Designing a minibinder for an IGFBP N-terminal domain

The target is an IGFBP N-terminal domain-containing protein from Cyprinidae.

Target sequence: MLSIPEPIAPEPYNRTQYCQWPCKCPKTPPTCPPGVSLIMDGCDCCRACAKQVGEVCNEKENCDHHCGLYCDYSADKPRYEKGVCA

Starting binder: NKKKIIKRLFRQLKYIKYIVKILEKEIKKAPSKNKKILRQELRQLIRKVKILRRKIIRFAKSKDSKHEEHQVERLYFFILQEIIEIIRLVKAQ

Computed backbone of the complex, before any changes:
Amino acid sequence: MLSIPEPIAPEPYNRTQYCQWPCKCPKTPPTCPPGVSLIMDGCDCCRACAKQVGEVCNEKENCDHHCGLYCDYSADKPRYEKGVCA
Amino acid sequence: NKKKIIKRLFRQLKYIKYIVKILEKEIKKAPSKNKKILRQELRQLIRKVKILRRKIIRFAKSKDSKHEEHQVERLYFFILQEIIEIIRLVKAQ
């Protein structure tokens, strides 16, 4: 088996960090358009309007599961850090 | 069945917590120039592990568990990816 070369160490860390703590939330949760669910974000930090079909989603910005949507990460190789709601 | 899945998820959580303790020790040994960044990444990882535990509990208690199971599986995947990246950073030092 061929040895895979070690990647160059990232400086700074290059993995996308969608969650940051401590949470800084708006005083009031956002008003969502009709048919758009208000959900807790993927970081368990703040309430946000859920992403709808075709929108970009990630660890923090989740899809509207009340509409049966899930984040499809399959196109974001090799890190699978972002997806599209479907 | 759901009971077997929950038992497996708690075993995986226990193993992740063990890996985190190993990473704490390895980061303590790291050269000082990257130690601060590694500690920050480890803090975020520990926070995500706490969230994973809460999601497993929500999955265990839910009647319609498809959403809760999906949330657990995605967060577990993200935690594993972060562990791999932290290991790579530690080894590169």
């Amino acid at each position: 088996m061929l040895s895979i070369p070690e990647p160059i160490a990232p400086e700074p860390y290059n993995r996308t960090q969608y969650c940051q703590w401590p949470c800084k939330c708006p005083k009031t949760p956002p008003t969502c358009p009709p048919g758009v669910s208000l959900i807790m974000d993927g970081c368990d930090c703040c309430r946000a309007c859920a992403k709808q079909v075709g929108e970009v989603c990630n660890e923090k910005e989740n899809c509207d599961h009340h509409c049966g949507l899930y984040c499809d990460y399959s196109a974001d190789k090799p890190r699978y850090e972002k997806g599209v709601c479907a | 069945n759901k009971k077997k899945i929950i038992k497996r998820l708690f075993r995986q959580l226990k193993y992740i917590k063990y890996i985190v303790k190993i990473l704490e020790k390895e980061i303590k040994k790291a050269p000082s120039k990257n130690k601060k960044i590694l500690r920050q990444e480890l803090r975020q990882l520990i926070r995500k592990v706490k969230i994973l535990r809460r999601k497993i509990i929500r999955f265990a208690k839910s009647k319609d568990s498809k959403h809760e199971e999906h949330q657990v599986e995605r967060l577990y995947f993200f935690i594993l990816q972060e562990i791999i990246e932290i290991i790579r950073l530690v080894k590169a030092q």

All structures here are models, so every effect on binding is a prediction rather than a measurement.

Q: Binder K48, on helix 2, rests on target W21 and forms a salt bridge with E59. Binder K55 grazes target D44, and K91 has no steady contact. Is K48→L/K55→R/K91→R predicted to make the binder stickier?

A: No, less sticky, and the mutant cannot be placed reliably. Leucine cannot form a salt bridge, a plausible cost, though no substitution is isolated.

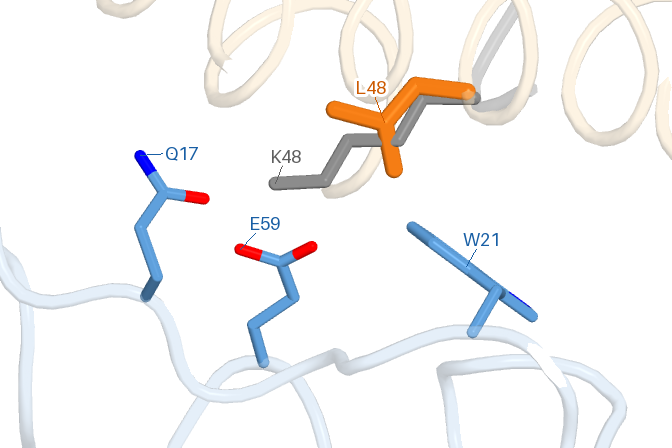
K48→L overlaid on the earlier pose, with the old side chain gray, the new one orange and target Q17, W21 and E59 blue. Dashes in these pictures mark polar contacts in a single prediction; the discussion ignores those that don't recur across predictions.

Q: Binder E41, on helix 2, touches target Y13 and hydrogen-bonds to Q17. Good or bad for predicted binding: E41→A?

A: Bad, with an uncertain pose. Alanine probably lacks the reach and polarity for this target loop.

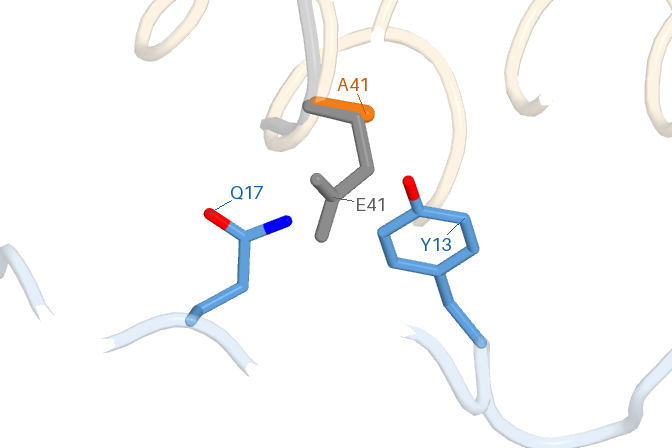
E41→A overlaid on the earlier pose, with target Y13 and Q17.

Q: Binder R74, on helix 3, lies against target Y73. Tighter or looser predicted binding after R74→K?

A: Looser. The charge is preserved, yet no reliable pose emerges to show what goes wrong.

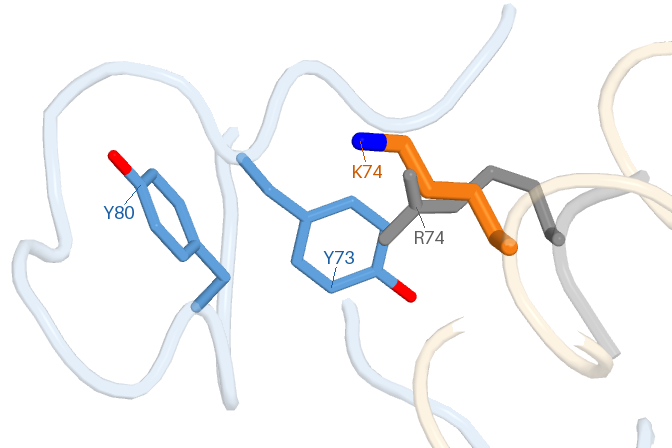
R74→K with target Y73 and Y80.

Q: Binder E85, on helix 3, touches target Y13 and R15 and pairs with R79. Does E85→D make the model stickier?

A: Yes, stickier. The binder shifts, and D85 meets target P12 and forms salt bridges with both R15 and R79. Binder K55 also pairs with target D44. The shorter acid seems to fit these arginines better. This becomes the best design so far.

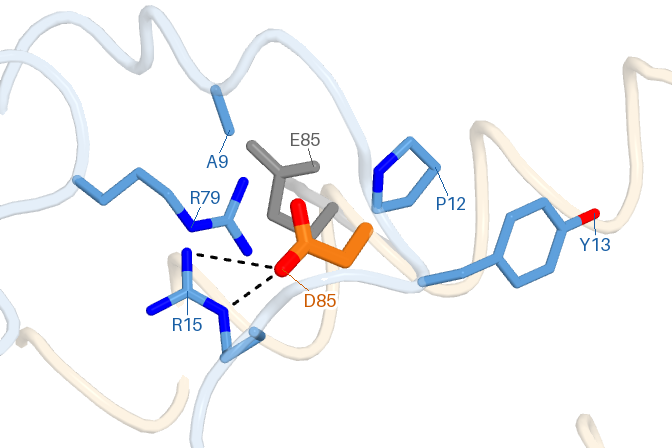
E85→D with target P12, Y13, R15 and R79.

Q: Binder R47, on helix 2, leans on target W21, and binder H67, on helix 3, on target H65. Good or bad for predicted binding: R47→F/H67→Y?

A: Good, and both carry forward. Each keeps its partner, while binder Q71 and Q81 gain hydrogen bonds to target N62 and R15, respectively. Ring-to-ring packing may help, but the credit cannot be divided.

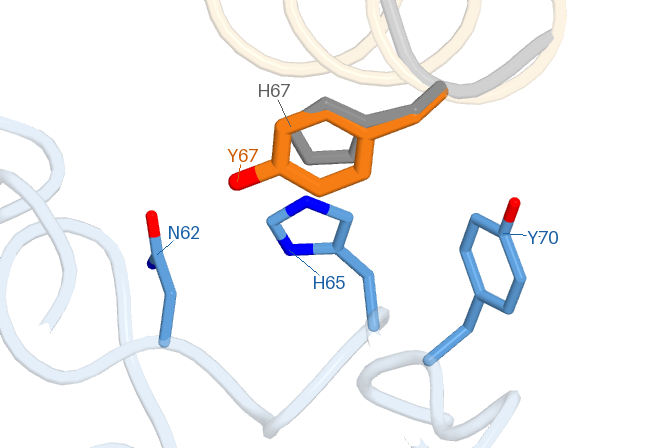
H67→Y with target N62, H65 and Y70.

Q: On helix 3, binder K66 brushes target Y70, binder Y67 contacts target H65, and binder Q81 hydrogen-bonds to target R15. Tighter or looser predicted binding after K66→Y/Y67→T/Q81→D?

A: Much looser, with no dependable pose. The shorter side chains at 67 and 81 may miss their partners, but neither is tested alone.

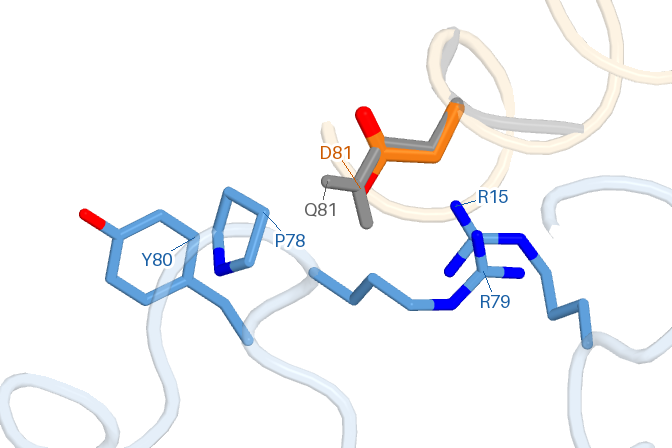
Q81→D overlaid on the earlier pose, with target R15, R79 and Y80.

Q: Binder E41 still hydrogen-bonds to target Q17. Is E41→R expected to make the binder stickier?

A: Yes, stickier, and it is kept. R41 hydrogen-bonds to target N14 and the Y13 backbone, and binder Q44 to the target's W21 backbone. Binder Q81 loses its hydrogen bond to target R15, and binder D85 its bridge to target R79. Given the alanine result, length and hydrogen bonding seem to matter more here than negative charge.

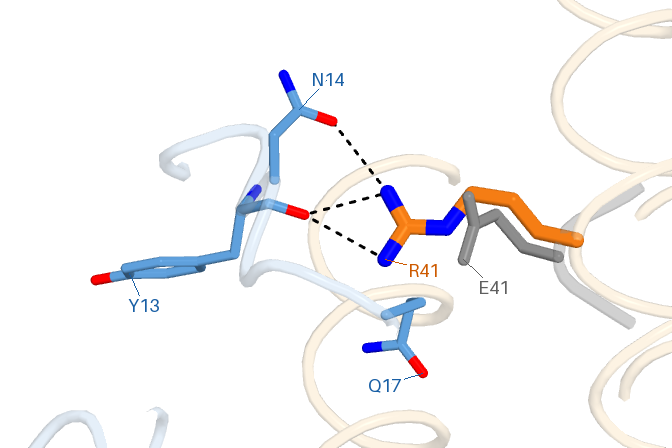
E41→R with target Y13, N14 and Q17.

Q: Binder R43, on helix 2, has no steady contact, while D85 touches target Y13 and pairs with R15. Good or bad for predicted binding: R43→Y/D85→K?

A: Very bad. The pose moves, and binder K55 and F77 lose their hold on target D44 and Y80. Binder K85 reaches target P12 and the Y13 backbone without a salt bridge, and binder Y43 only skims target W21 and P22. A positive charge near target R15 is the likely problem, though it is not isolated.

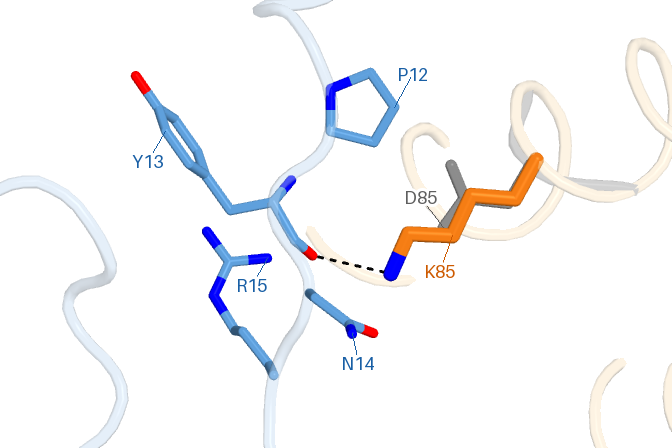
D85→K with the old binder overlaid on the new pose, beside target P12, Y13, N14 and R15.

Q: Binder K4, on helix 1, has no lasting target contact. Tighter or looser predicted binding after K4→R?

A: Neither, really. Arginine is also out of reach, so the best design so far stands.

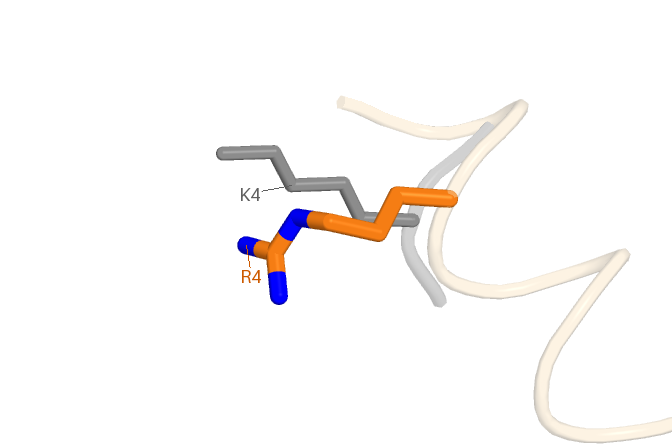
K4→R, with no target residue near enough to draw.

Q: Binder A92, at the end of helix 3, makes no steady contact. Does A92→S make the model stickier?

A: No, about equally sticky. The added hydroxyl finds no lasting partner on the target.

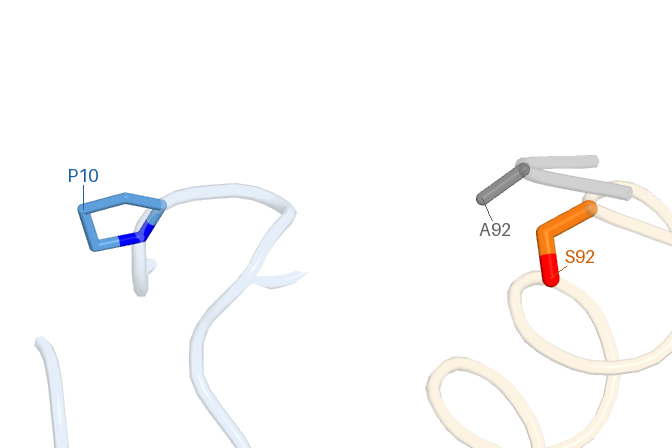
A92→S with target P10.

Q: Neighboring binder K91 also lacks a steady contact. Good or bad for predicted binding: K91→I?

A: Neither good nor bad. Isoleucine stays unengaged too, so the charge here appears dispensable.

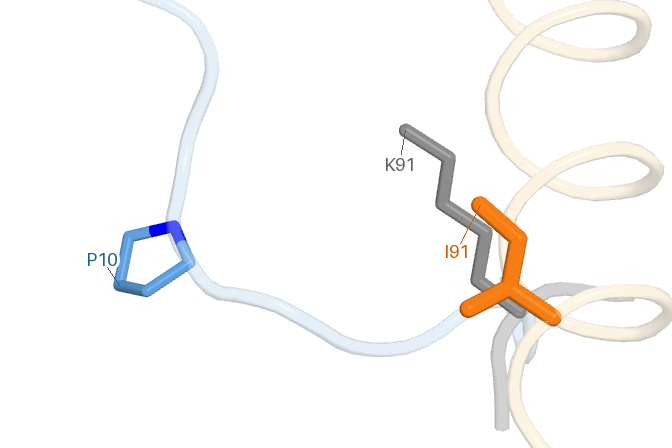
K91→I with target P10.

Q: Binder K66 just brushes target Y70. Tighter or looser predicted binding after K66→R?

A: About the same. Arginine's contact is equally faint, probably too marginal to matter.

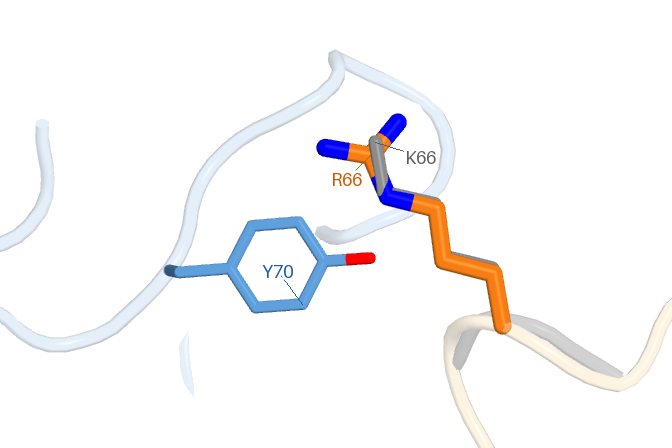
K66→R with target Y70.

Q: Binder Y67 rests on target H65, binder R74 on target Y73, and binder Q81 on target R15 and Y80. Is Y67→M/R74→A/Q81→M predicted to be stickier?

A: No, far less sticky. Binder M67 still meets target H65 and binder M81 holds target R15, but A74 loses contact, as does the hydrogen bond from binder Q71 to target N62. Thinner packing along helix 3 may contribute, with no single cause established.

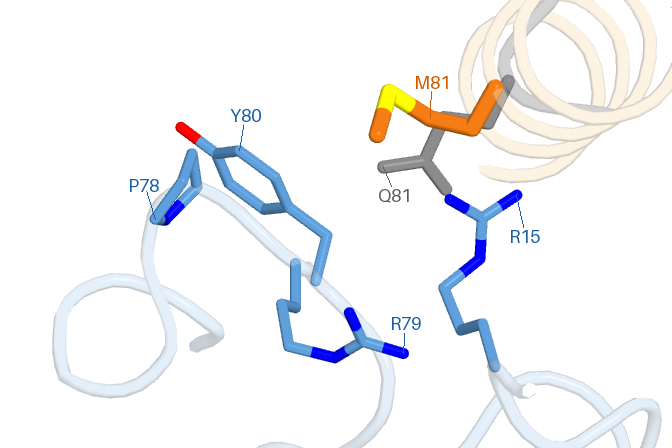
Q81→M with target R15, R79 and Y80.

Q: Binder I51, on helix 2, touches target W21 and D44. On helix 3, binder Q81 meets target R15 and Y80, and binder R88 meets target Y13. Good or bad for predicted binding: I51→V/Q81→L/R88→A?

A: Good, giving a new best design so far. Binder V51 keeps its partners, L81 and I84 reach target P10, and binder A88 sits on target P12. Binder K55 and R74 gain hydrogen bonds to the target backbone at G42 and C71, while binder R41 loses its bond to target Y13. Nonpolar side chains plausibly suit the prolines, though the gain belongs to the whole set.

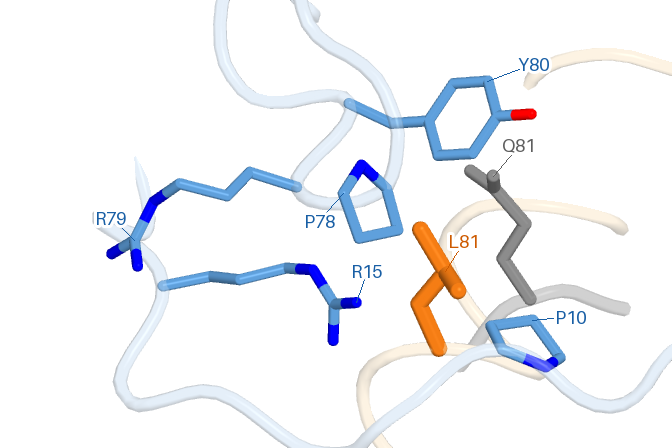
Q81→L with target P10, R15, R79 and Y80.

Q: Binder F47 lies on target W21, binder K66 grazes target Y70, and binder E69, on helix 3, has no steady contact. Tighter or looser predicted binding after F47→R/K66→V/E69→F?

A: Neither, really. Binder R47 still covers target W21, and V66 and F69 add little. The end of helix 3 trades target P10 and P12 for Y13. Position 47 apparently need not be aromatic.

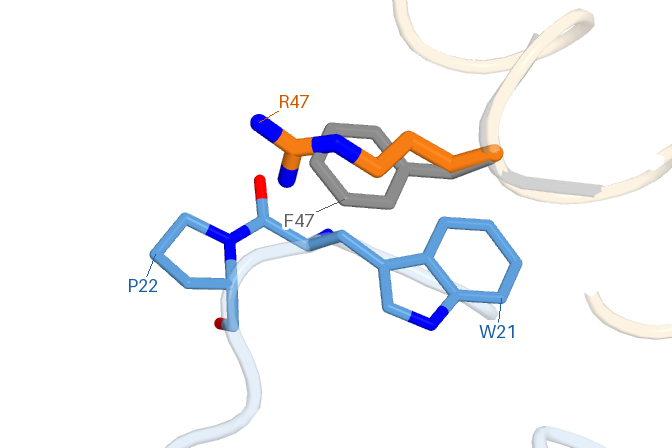
F47→R with target W21 and P22.

Q: Binder F77, on helix 3, sits against target Y80. Does F77→M make the model stickier?

A: No, about equally sticky. Methionine keeps that contact, although the pose shifts and contacts with target G42 and P10 are lost. Hydrophobic bulk seems sufficient here.

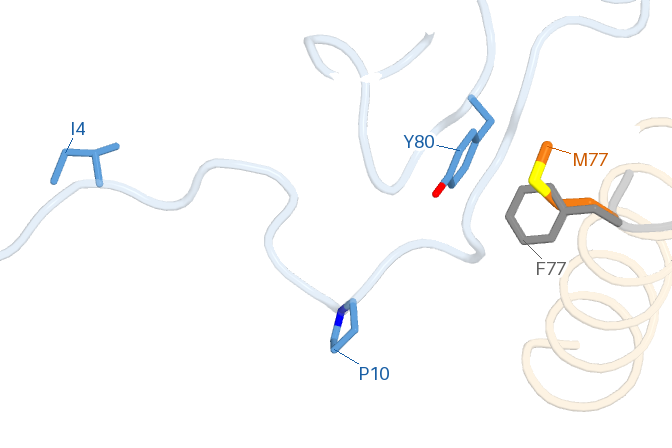
F77→M with target I4, P10 and Y80.

Q: Binder R8, on helix 1, skims target M1. Binder K48 engages target Q17, W21 and E59. Good or bad for predicted binding: R8→V/K48→G?

A: Bad. The pose shifts, binder V8 loses contact, and G48 only brushes target W21. Glycine removes the hydrogen bond and salt bridge and can weaken a helix. As with leucine, losing this lysine is the likely cause, though other substitutions accompany it both times.

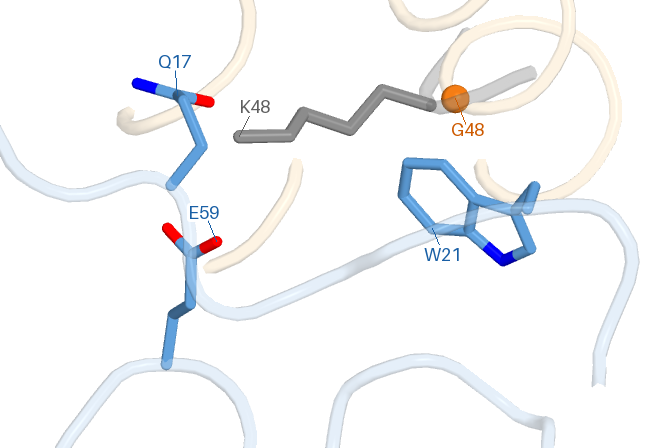
K48→G with target Q17, W21 and E59.

Q: Binder K66 remains at the edge of target Y70, while binder R74 touches target Y73 and hydrogen-bonds to the C71 backbone. Tighter or looser predicted binding after K66→E/R74→N?

A: Little changes. Neither new residue holds a steady contact, but binder F78 gains target Y80 and binder E82 rests on target Q17, perhaps compensating. The contacts do not explain why asparagine is tolerated here when lysine hurt the starting design.

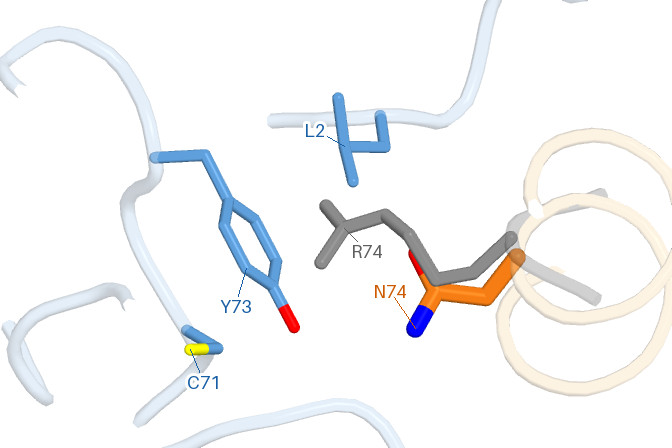
R74→N with target L2, C71 and Y73.

The best design overall carries E41→R/R47→F/I51→V/H67→Y/Q81→L/E85→D/R88→A. It is predicted to bind far better than the start, with a confidently modeled interface.

Final binder: NKKKIIKRLFRQLKYIKYIVKILEKEIKKAPSKNKKILRQRLRQLIFKVKVLRRKIIRFAKSKDSKYEEHQVERLYFFILLEIIDIIALVKAQ

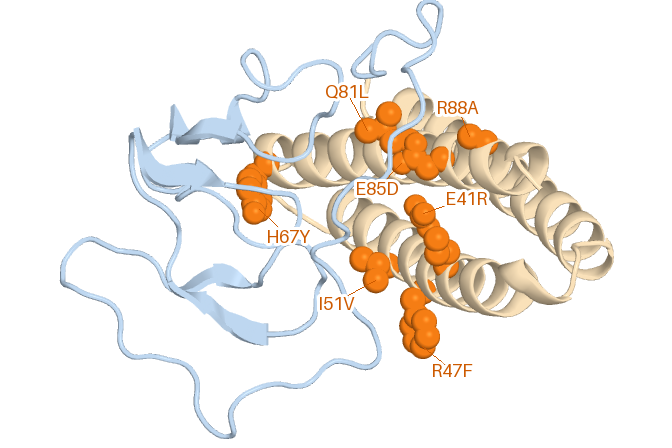
The final complex, with the target pale blue, the binder pale orange and side chains that differ from the start as orange spheres.

For this target, the predictions favor a positively charged helix 2. Binder K48 pairs with target E59, and binder R54, K55 and R58 surround target D44. Binder F47 and V51 cover target W21, with arginine also acceptable at 47. A long polar side chain is favored at binder 41, although its contacts fade in the final model.

On helix 3, the predictions favor rings or similar bulk: binder Y67, H70, F77 and F78 meet target H65, Y70, Y80 and Y73, respectively. Nonpolar residues at binder 81, 84 and 88 suit target P10 and P12, and a short acid at binder 85 suits target R15.

The models argue against alanine at binder 41 and, less directly, against losing K48, placing a positive charge at 85, or changing 67 and 81 together. Arginine is the safer choice at 74, where replacements give mixed results. Binder positions 4, 66, 91 and 92 appear to offer little.